Target, a bacterial cache domain-containing protein: MNKAADLINRKGKEAFQEFRVKGSEWFHGTTYLFVYDMNSKVLLNPAFPAREGTMVTGQKDANGKLFHDALIETAADKGSGWVDYMFPKPGQSTPSHKWTYVKSVKIDGEAGLVGSGFYPD

Starting nanobody, numbered sequentially along its chain: QVQLQESGGGLVQAGGSLRLSCVASGRTSDLEFMVWFRQAPGKERKFVAAILESSAAYAESVKGRFTISRDNAKNTVHLQMNSLKPEDTAVYYCHSTAGLGRYDYWGKGTQVTVSS

Predicted structure:
């Protein structure tokens, strides 16, 4: 996470091209990075590219949790932290339990967050 | 290469406490997530607790009873387990990743048995 956040803070959106490379240290198995701006827009999701460019405020997981809003609040209020929620594994449509660590970043001078996590089950 | 070694398991009565340790050796400077999982006989491996930097996360079933902590100087992660219940009986595994999950490391596990 610190290496990814440092790349974003230094390179801005240029860092995203590295994060999209399947089989790389950034994207393999169920591990991937995602990036939001603080206006709830998905800037990067290489596992679910159709989500990029969408606004996610108010969206709920399968258990009714406002998980996108929780991720943004955690990064904005604490700078970093953990959030759990239901989300599909890459290549699947059925939601699984996910633990995500998010960290605040600056993306070309604008506030945002970078996240990654794991599926404990 | 990194090796993870768990210790501190054993037999304890319900309501008791145990402190698990996970010592990392080898090229530990790149380790990121440090995670405890547990696996009861015939059950799937389940998440217990995770720590990254100073931020910790807990499974709901252990929140308030277990505390994860990290000693970076000793490359050691601890799991303090208080108010133990028979349902906490499992093999406890230490897990870590490096390179954002590029390298995936597991310990051999330590048995925790909680008698009523």
């Amino acid at each position: 996470m610190n290496k990814a956040a440092d790349l974003i803070n230094r390179k801005g959106k240029e860092a995203f091209q590295e994060f999209r490379v399947k089989g790389s240290e950034w994207f393999h198995g169920t591990t991937y990075l995602f990036v939001y701006d603080m206006n709830s827009k998905v800037l990067l999701n290489p596992a679910f590219p159709a989500r990029e460019g969408t606004m996610v405020t108010g969206q709920k997981d399968a258990n009714g949790k406002l998980f996108h809003d929780a991720l943004i609040e955690t990064a904005a209020d604490k700078g970093s932290g953990w959030v759990d929620y239901m989300f599909p594994k890459p290549g699947q449509s059925t939601p699984s339990h996910k633990w995500t660590y998010v960290k605040s970043v600056k993306i070309d001078g604008e506030a945002g967050l970078v996240g990654s996590g794991f599926y404990p089950d | 290469q990194v090796q993870l070694q768990e210790s501190g398991g054993g037999l304890v009565q319900a309501g008791g406490s145990l402190r698990l340790s996970c010592v990392a050796s080898g090229r530990t400077s790149d380790l990121e997530f440090m995670v405890w999982f547990r696996q009861a006989p015939g059950k799937e491996r389940k998440f217990v607790a995770a720590i990254l930097e100073s931020s910790a996360a807990y499974a709901e079933s252990v929140k308030g009873r277990f505390t994860i902590s990290r000693d970076n100087a000793k490359n050691t992660v601890h799991l303090q387990m208080n108010s133990l219940k028979p349902e906490d009986t499992a093999v406890y595994y230490c897990h870590s990743t490096a390179g954002l999950g590029r390298y995936d490391y597991w310990g051999k596990g330590t048995q925790v048995t909680v008698s009523s």

All structures and binding outcomes here are predictions from modeled complexes, not measurements.

## Design 1: E53H

The binder's E53, in CDR2, hydrogen-bonded to target N2 and Y101 and formed a salt bridge with K103. With E53H in place, predicted binding was weaker than for the starting design, which remained the current lead. No reliable pose emerged, but a mostly neutral histidine would probably forfeit the salt bridge.

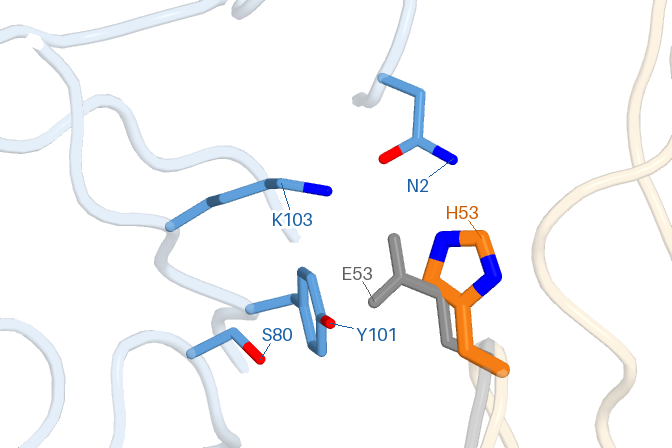
E53H overlaid on the earlier pose near target N2, S80, Y101 and K103, with the old side chain gray, the new one orange and target residues blue. These views use one predicted model apiece and draw its polar contacts as dashes; the discussion ignores those that don't recur across predictions.

## Design 2: S55I + G99V

S55 in CDR2 made a backbone hydrogen bond to target W82, while G99 in CDR3 grazed target E25 and H28. The variant's predicted affinity stayed level with the current lead, which was kept. I55 retained the bond and lay against target S80, W82 and Y101, and V99 met E25. Extra nonpolar contact apparently gained little in these partly polar surroundings.

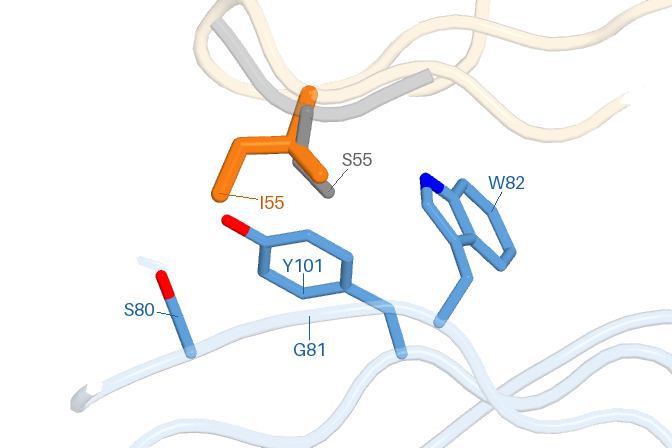
S55I beside target S80, G81, W82 and Y101.

## Design 3: A50V + L52T

In CDR2, A50 rested against target W82 and F118, and L52 against target M1, W82 and Y101. Once both swaps were made, the modeled interaction was undermined, and they were dropped. Without a dependable pose, neither could be singled out, though two β-branched side chains may have fitted this aromatic surface poorly.

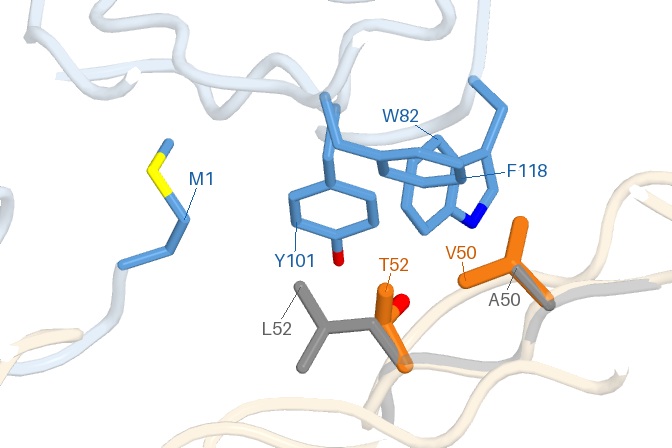
A50V + L52T overlaid on the earlier pose near target M1, W82, Y101 and F118.

## Design 4: G99A

The binder's G99 only brushed target E25 and H28. For G99A, the binding prediction was essentially unchanged, so the current lead stood. Alanine touched E25, as valine had, suggesting room for a small neutral side chain but little reward.

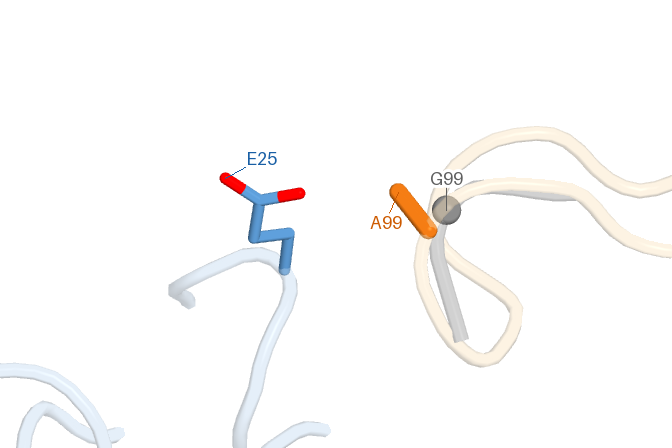
G99A beside target E25.

## Design 5: E53D + S55D

The binder's E53 engaged target N2, Y101 and K103, and the backbone of S55 bonded to target W82. With both aspartates in place, predicted binding was stronger, and this design became the current lead.

D53 kept only the bond to N2. D55 preserved the backbone bond, added hydrogen bonds to target S80 and Y101, and nestled against G81 and Y101. A short carboxylate suits such nearby hydroxyl groups, which may explain the gain, although neither swap was tested alone.

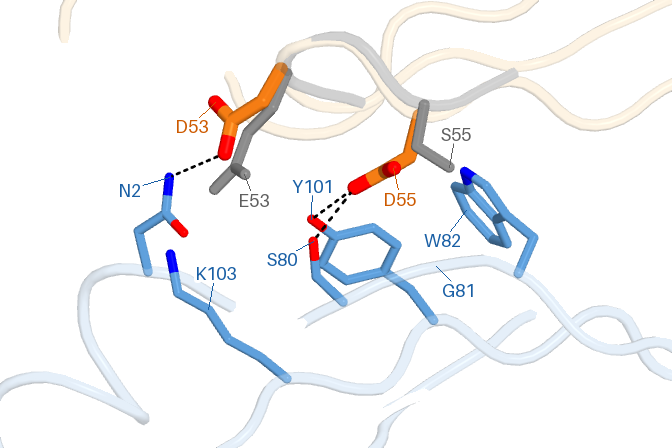
E53D + S55D among target N2, S80, G81, W82, Y101 and K103.

## Design 6: Y58W + L100F

Y58 in CDR2 skimmed target W99. L100 in CDR3 contacted target W26, T31 and L33, with backbone bonds to H28 and T31. The variant's computed affinity matched the current lead, and neither swap was retained. W58 remained peripheral, while F100 added contact with target E25 but lost the backbone bonds, so gains and losses may have canceled.

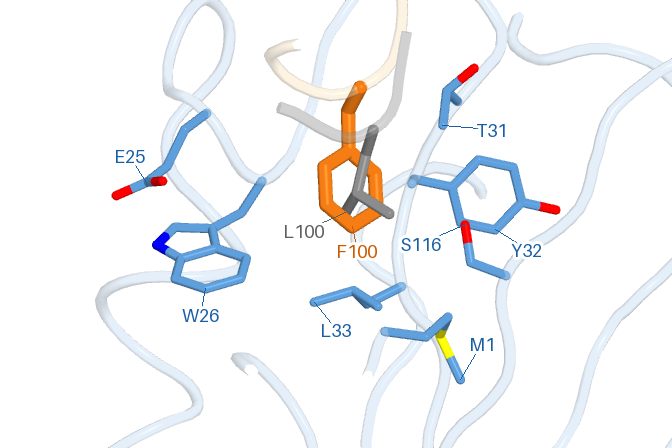
L100F among target M1, E25, W26, T31, Y32, L33 and S116.

## Design 7: D55M

The binder's D55 hydrogen-bonded to target S80 and Y101, and through its backbone to W82. Once D55M was made, the predicted interaction was severely undermined, and the swap was discarded. No trustworthy pose was found. Methionine cannot reproduce the carboxylate's bonds, and its length may also have mattered, since the more compact isoleucine had been tolerated in design 2.

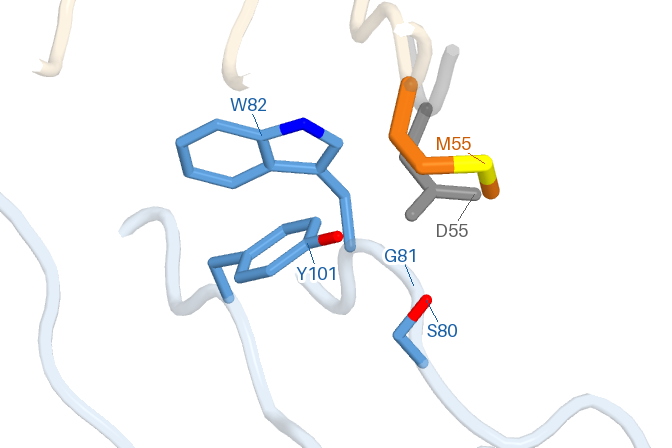
D55M beside target S80, G81, W82 and Y101.

## Design 8: A57W

A57 in CDR2 sat against target W82 and W99. For A57W, predicted binding was greatly weakened relative to the current lead, which stayed. The complex could not be modeled with confidence; an indole probably needed far more space than the two target tryptophans allowed.

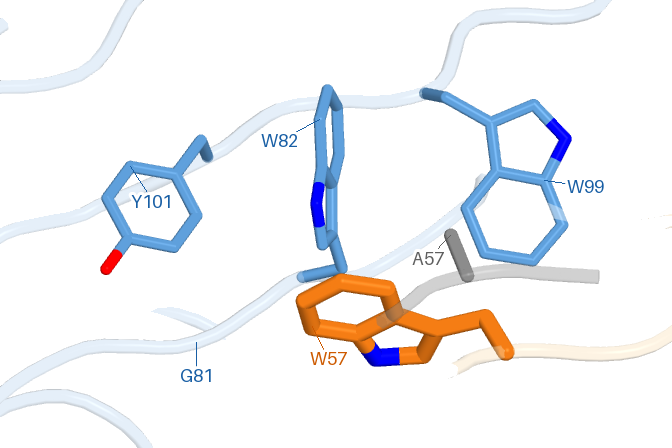
A57W beside target G81, W82, W99 and Y101.

## Design 9: A56K + G99D

A56 in CDR2 lay at the fringe of target W82, and G99 now made a backbone bond to target H28. With both swaps in place, expected binding was far weaker, and the pair was set aside. No reliable pose resulted. Aspartate near target E25 could have been repelled, but this design could not separate that from the lysine's effect.

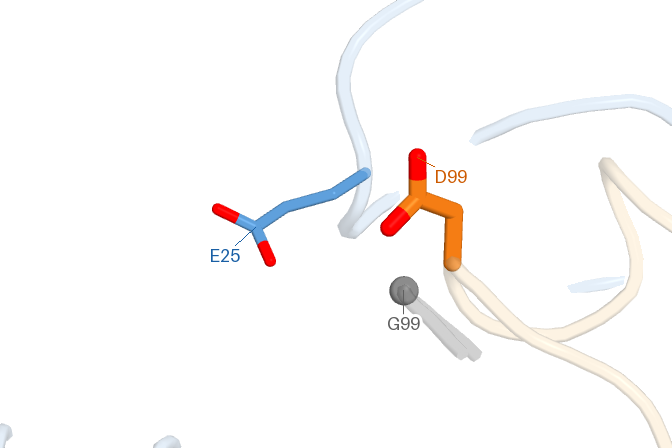
G99D beside target E25.

## Design 10: D55P + R102E

The binder's D55 bonded to target S80, Y101 and W82. R102 in CDR3 bonded to the backbone of target G23 and S24 and leaned on H28. The variant's predicted affinity sank below the current lead, which was retained.

P55 kept only the backbone bond to W82, E102 made no lasting contact, and the binder's G99 and L100 lost their bonds to H28. Either swap could have been responsible, as both removed hydrogen-bonding groups that the interface had used.

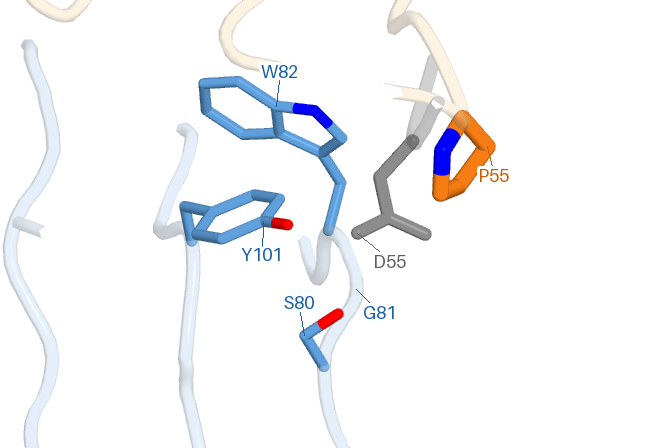
D55P beside target S80, G81, W82 and Y101.

## Design 11: A57I

The methyl group of binder A57 touched target W82 and W99. Once A57I was made, the computed interaction was weakened, and alanine was kept. Isoleucine additionally reached target F118, but binder F33, F47 and A50 lost contact with target M1, W99 and W82, respectively. The larger side chain seemed to prop the surfaces apart.

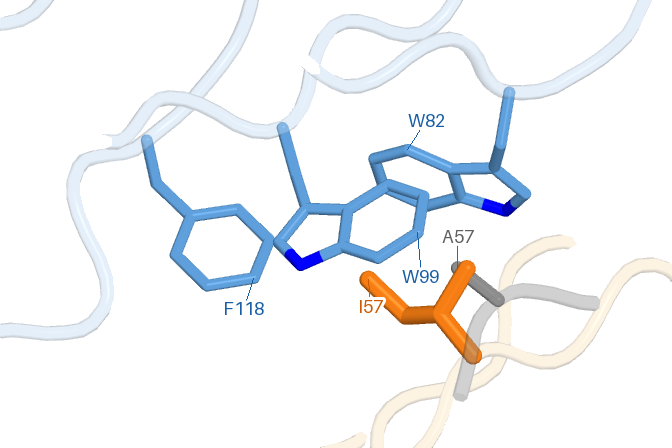
A57I beside target W82, W99 and F118.

## Design 12: G99D

The backbone of binder G99 bonded to target H28. For G99D alone, the binding prediction fell below the current lead, and the swap was dropped. The bond survived, but the carboxylate sat close to target E25. Since alanine and valine had been tolerated, charge repulsion was the likely cause. The steeper fall in design 9 suggested that A56K had added its own penalty.

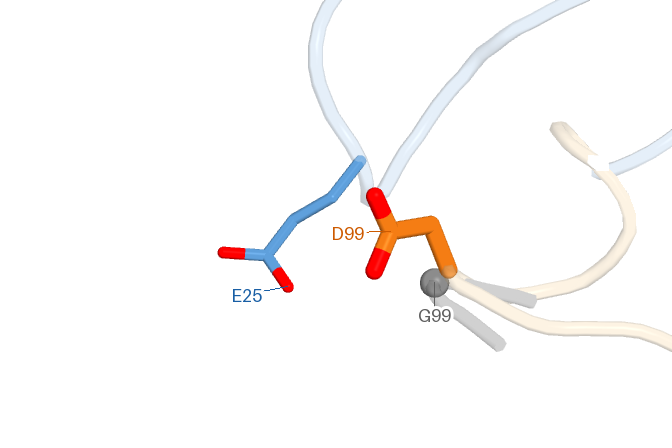
G99D beside target E25.

## Design 13: L52A

The binder's L52 contacted target M1 and Y101, having lost W82 in design 5. With L52A in place, predicted binding was stronger, and this design became the current lead.

A52 touched target W82 and Y101, binder F33 reached target S116 and G117, and D53 regained a bond to Y101. Trimming the leucine probably let this face settle closer, outweighing the loss of CDR3 backbone bonds to target H28.

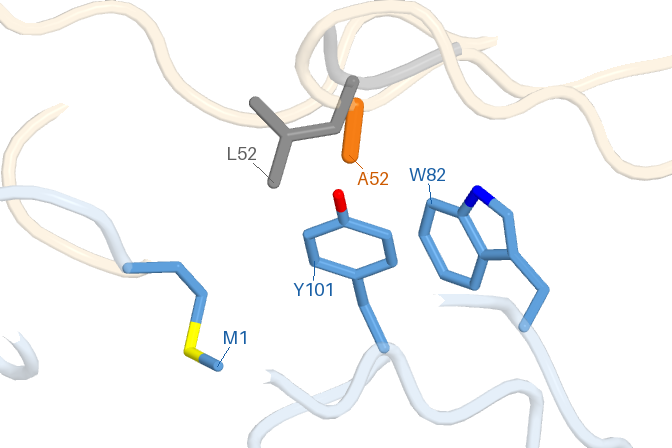
L52A beside target M1, W82 and Y101.

## Design 14: A50V

The binder's A50 lay against target W82 and F118. The A50V variant's predicted affinity stayed level with the current lead, so alanine remained. Valine kept both partners, though binder F33 and V35 lost some neighboring contacts. This tolerance hinted that design 3 had suffered from L52T or the combination, although the background had since changed.

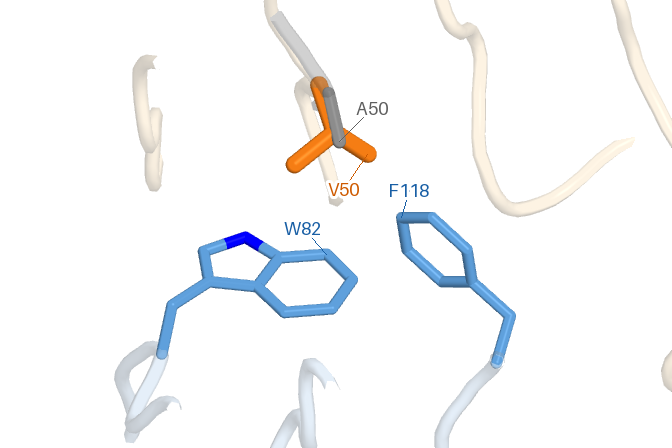
A50V beside target W82 and F118.

## Design 15: A57F

The binder's A57 still adjoined target W82 and W99. Once A57F was made, the modeled interaction was badly undermined, and the current lead stood. No convincing pose emerged. Size offered a consistent explanation: isoleucine was costly here, and both aromatic replacements were much more so.

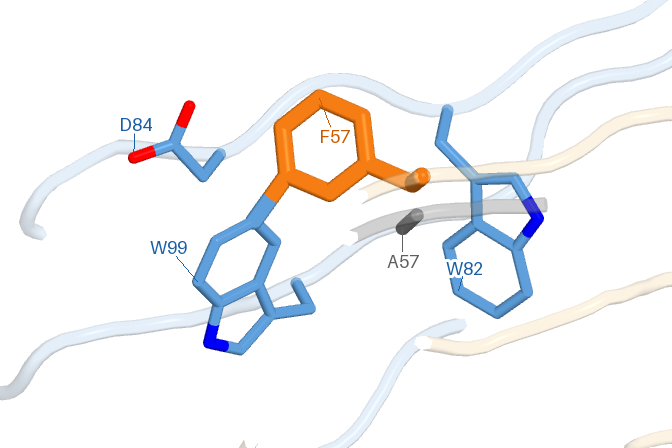
A57F beside target W82, D84 and W99.

## Design 16: S29F

S29 in CDR1 had no persistent contact with the target. For S29F, predicted binding was greatly improved, and this design became the current lead.

F29 itself only grazed target E25. Its neighbor D30, however, now touched and hydrogen-bonded to target M1, replacing a bond from binder E32. The benefit was probably indirect, with phenylalanine favoring a loop shape that presented D30 to the target's N-terminus.

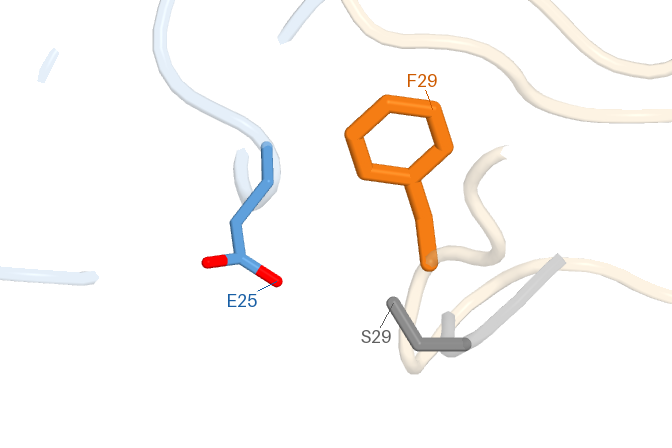
S29F near target E25, with the old binder overlaid on the new pose.

## Design 17: D30H + L31K

In CDR1, D30 hydrogen-bonded to the target backbone from M1 through A4, while L31 nestled among target M1, W26, T31, L33 and S116. With both swaps in place, expected binding was far weaker, and they were rejected.

H30 made no stable contact, and K31 scarcely reached M1. Aspartate suits the exposed backbone amides at the start of a helix, and leucine suits a largely nonpolar patch, so either loss could have contributed.

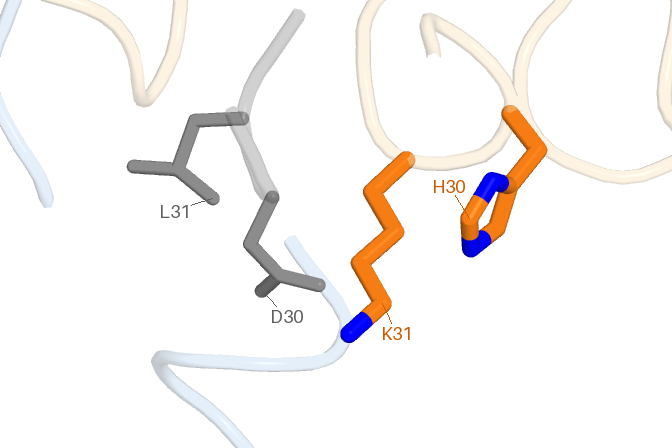
D30H + L31K with the old binder overlaid on the new pose and no target residue close enough to draw.

## Design 18: A52D + L100Q

The binder's A52 touched target W82 and Y101, and L100 now rested on target S24 and E25. The variant's computed affinity sank below the current lead, which was kept. D52 traded W82 for target M1, and Q100 shifted to target H28. Burying a charge beside aromatic rings may have been costly, but the swaps were not separated.

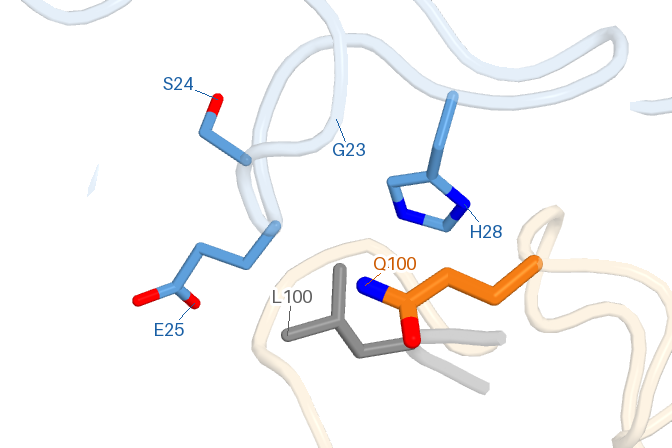
L100Q near target G23, S24, E25 and H28, with the old binder overlaid on the new pose.

## The final design

The best was design 16, carrying S29F + L52A + E53D + S55D. It had a confidently modeled interface and was predicted to bind far better than the starting nanobody.

Final sequence: QVQLQESGGGLVQAGGSLRLSCVASGRTFDLEFMVWFRQAPGKERKFVAAIADSDAAYAESVKGRFTISRDNAKNTVHLQMNSLKPEDTAVYYCHSTAGLGRYDYWGKGTQVTVSS

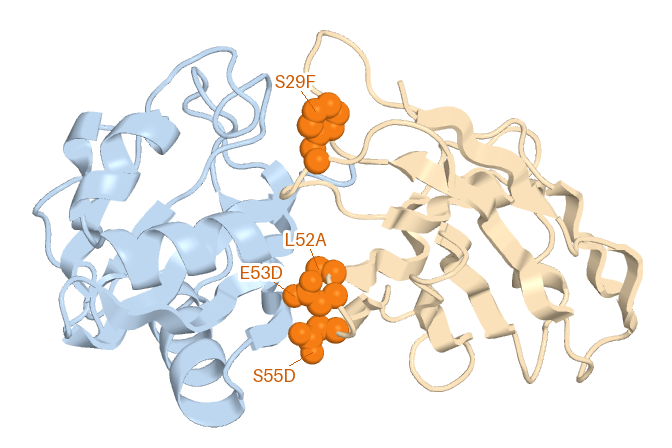
The final complex, with the target pale blue, the binder pale orange and side chains that differ from the start as orange spheres.

## What this target wants

The predictions favored small nonpolar side chains against the aromatic surface of target W82, W99, Y101 and F118: alanine at binder positions 52 and 57, and alanine or valine at 50. Binder F33, V35, F37, F47 and T97 extended this contact, which reached target P120.

At the polar edge, they favored D55 bonding to target S80 and Y101, and an acid at 53, where the final aspartate reached target N2, Y101 and K103. In CDR1, they favored F29, apparently for loop shape, with D30 on the target's N-terminal backbone and L31 in the adjacent nonpolar patch.

The changes to avoid, by these predictions, were bulk at binder position 57, negative charge at 99 beside target E25, histidine at 53, methionine at 55, and replacing D30 and L31 together. Added contacts did not reliably help; close fit and well-placed hydrogen bonds appeared to matter more.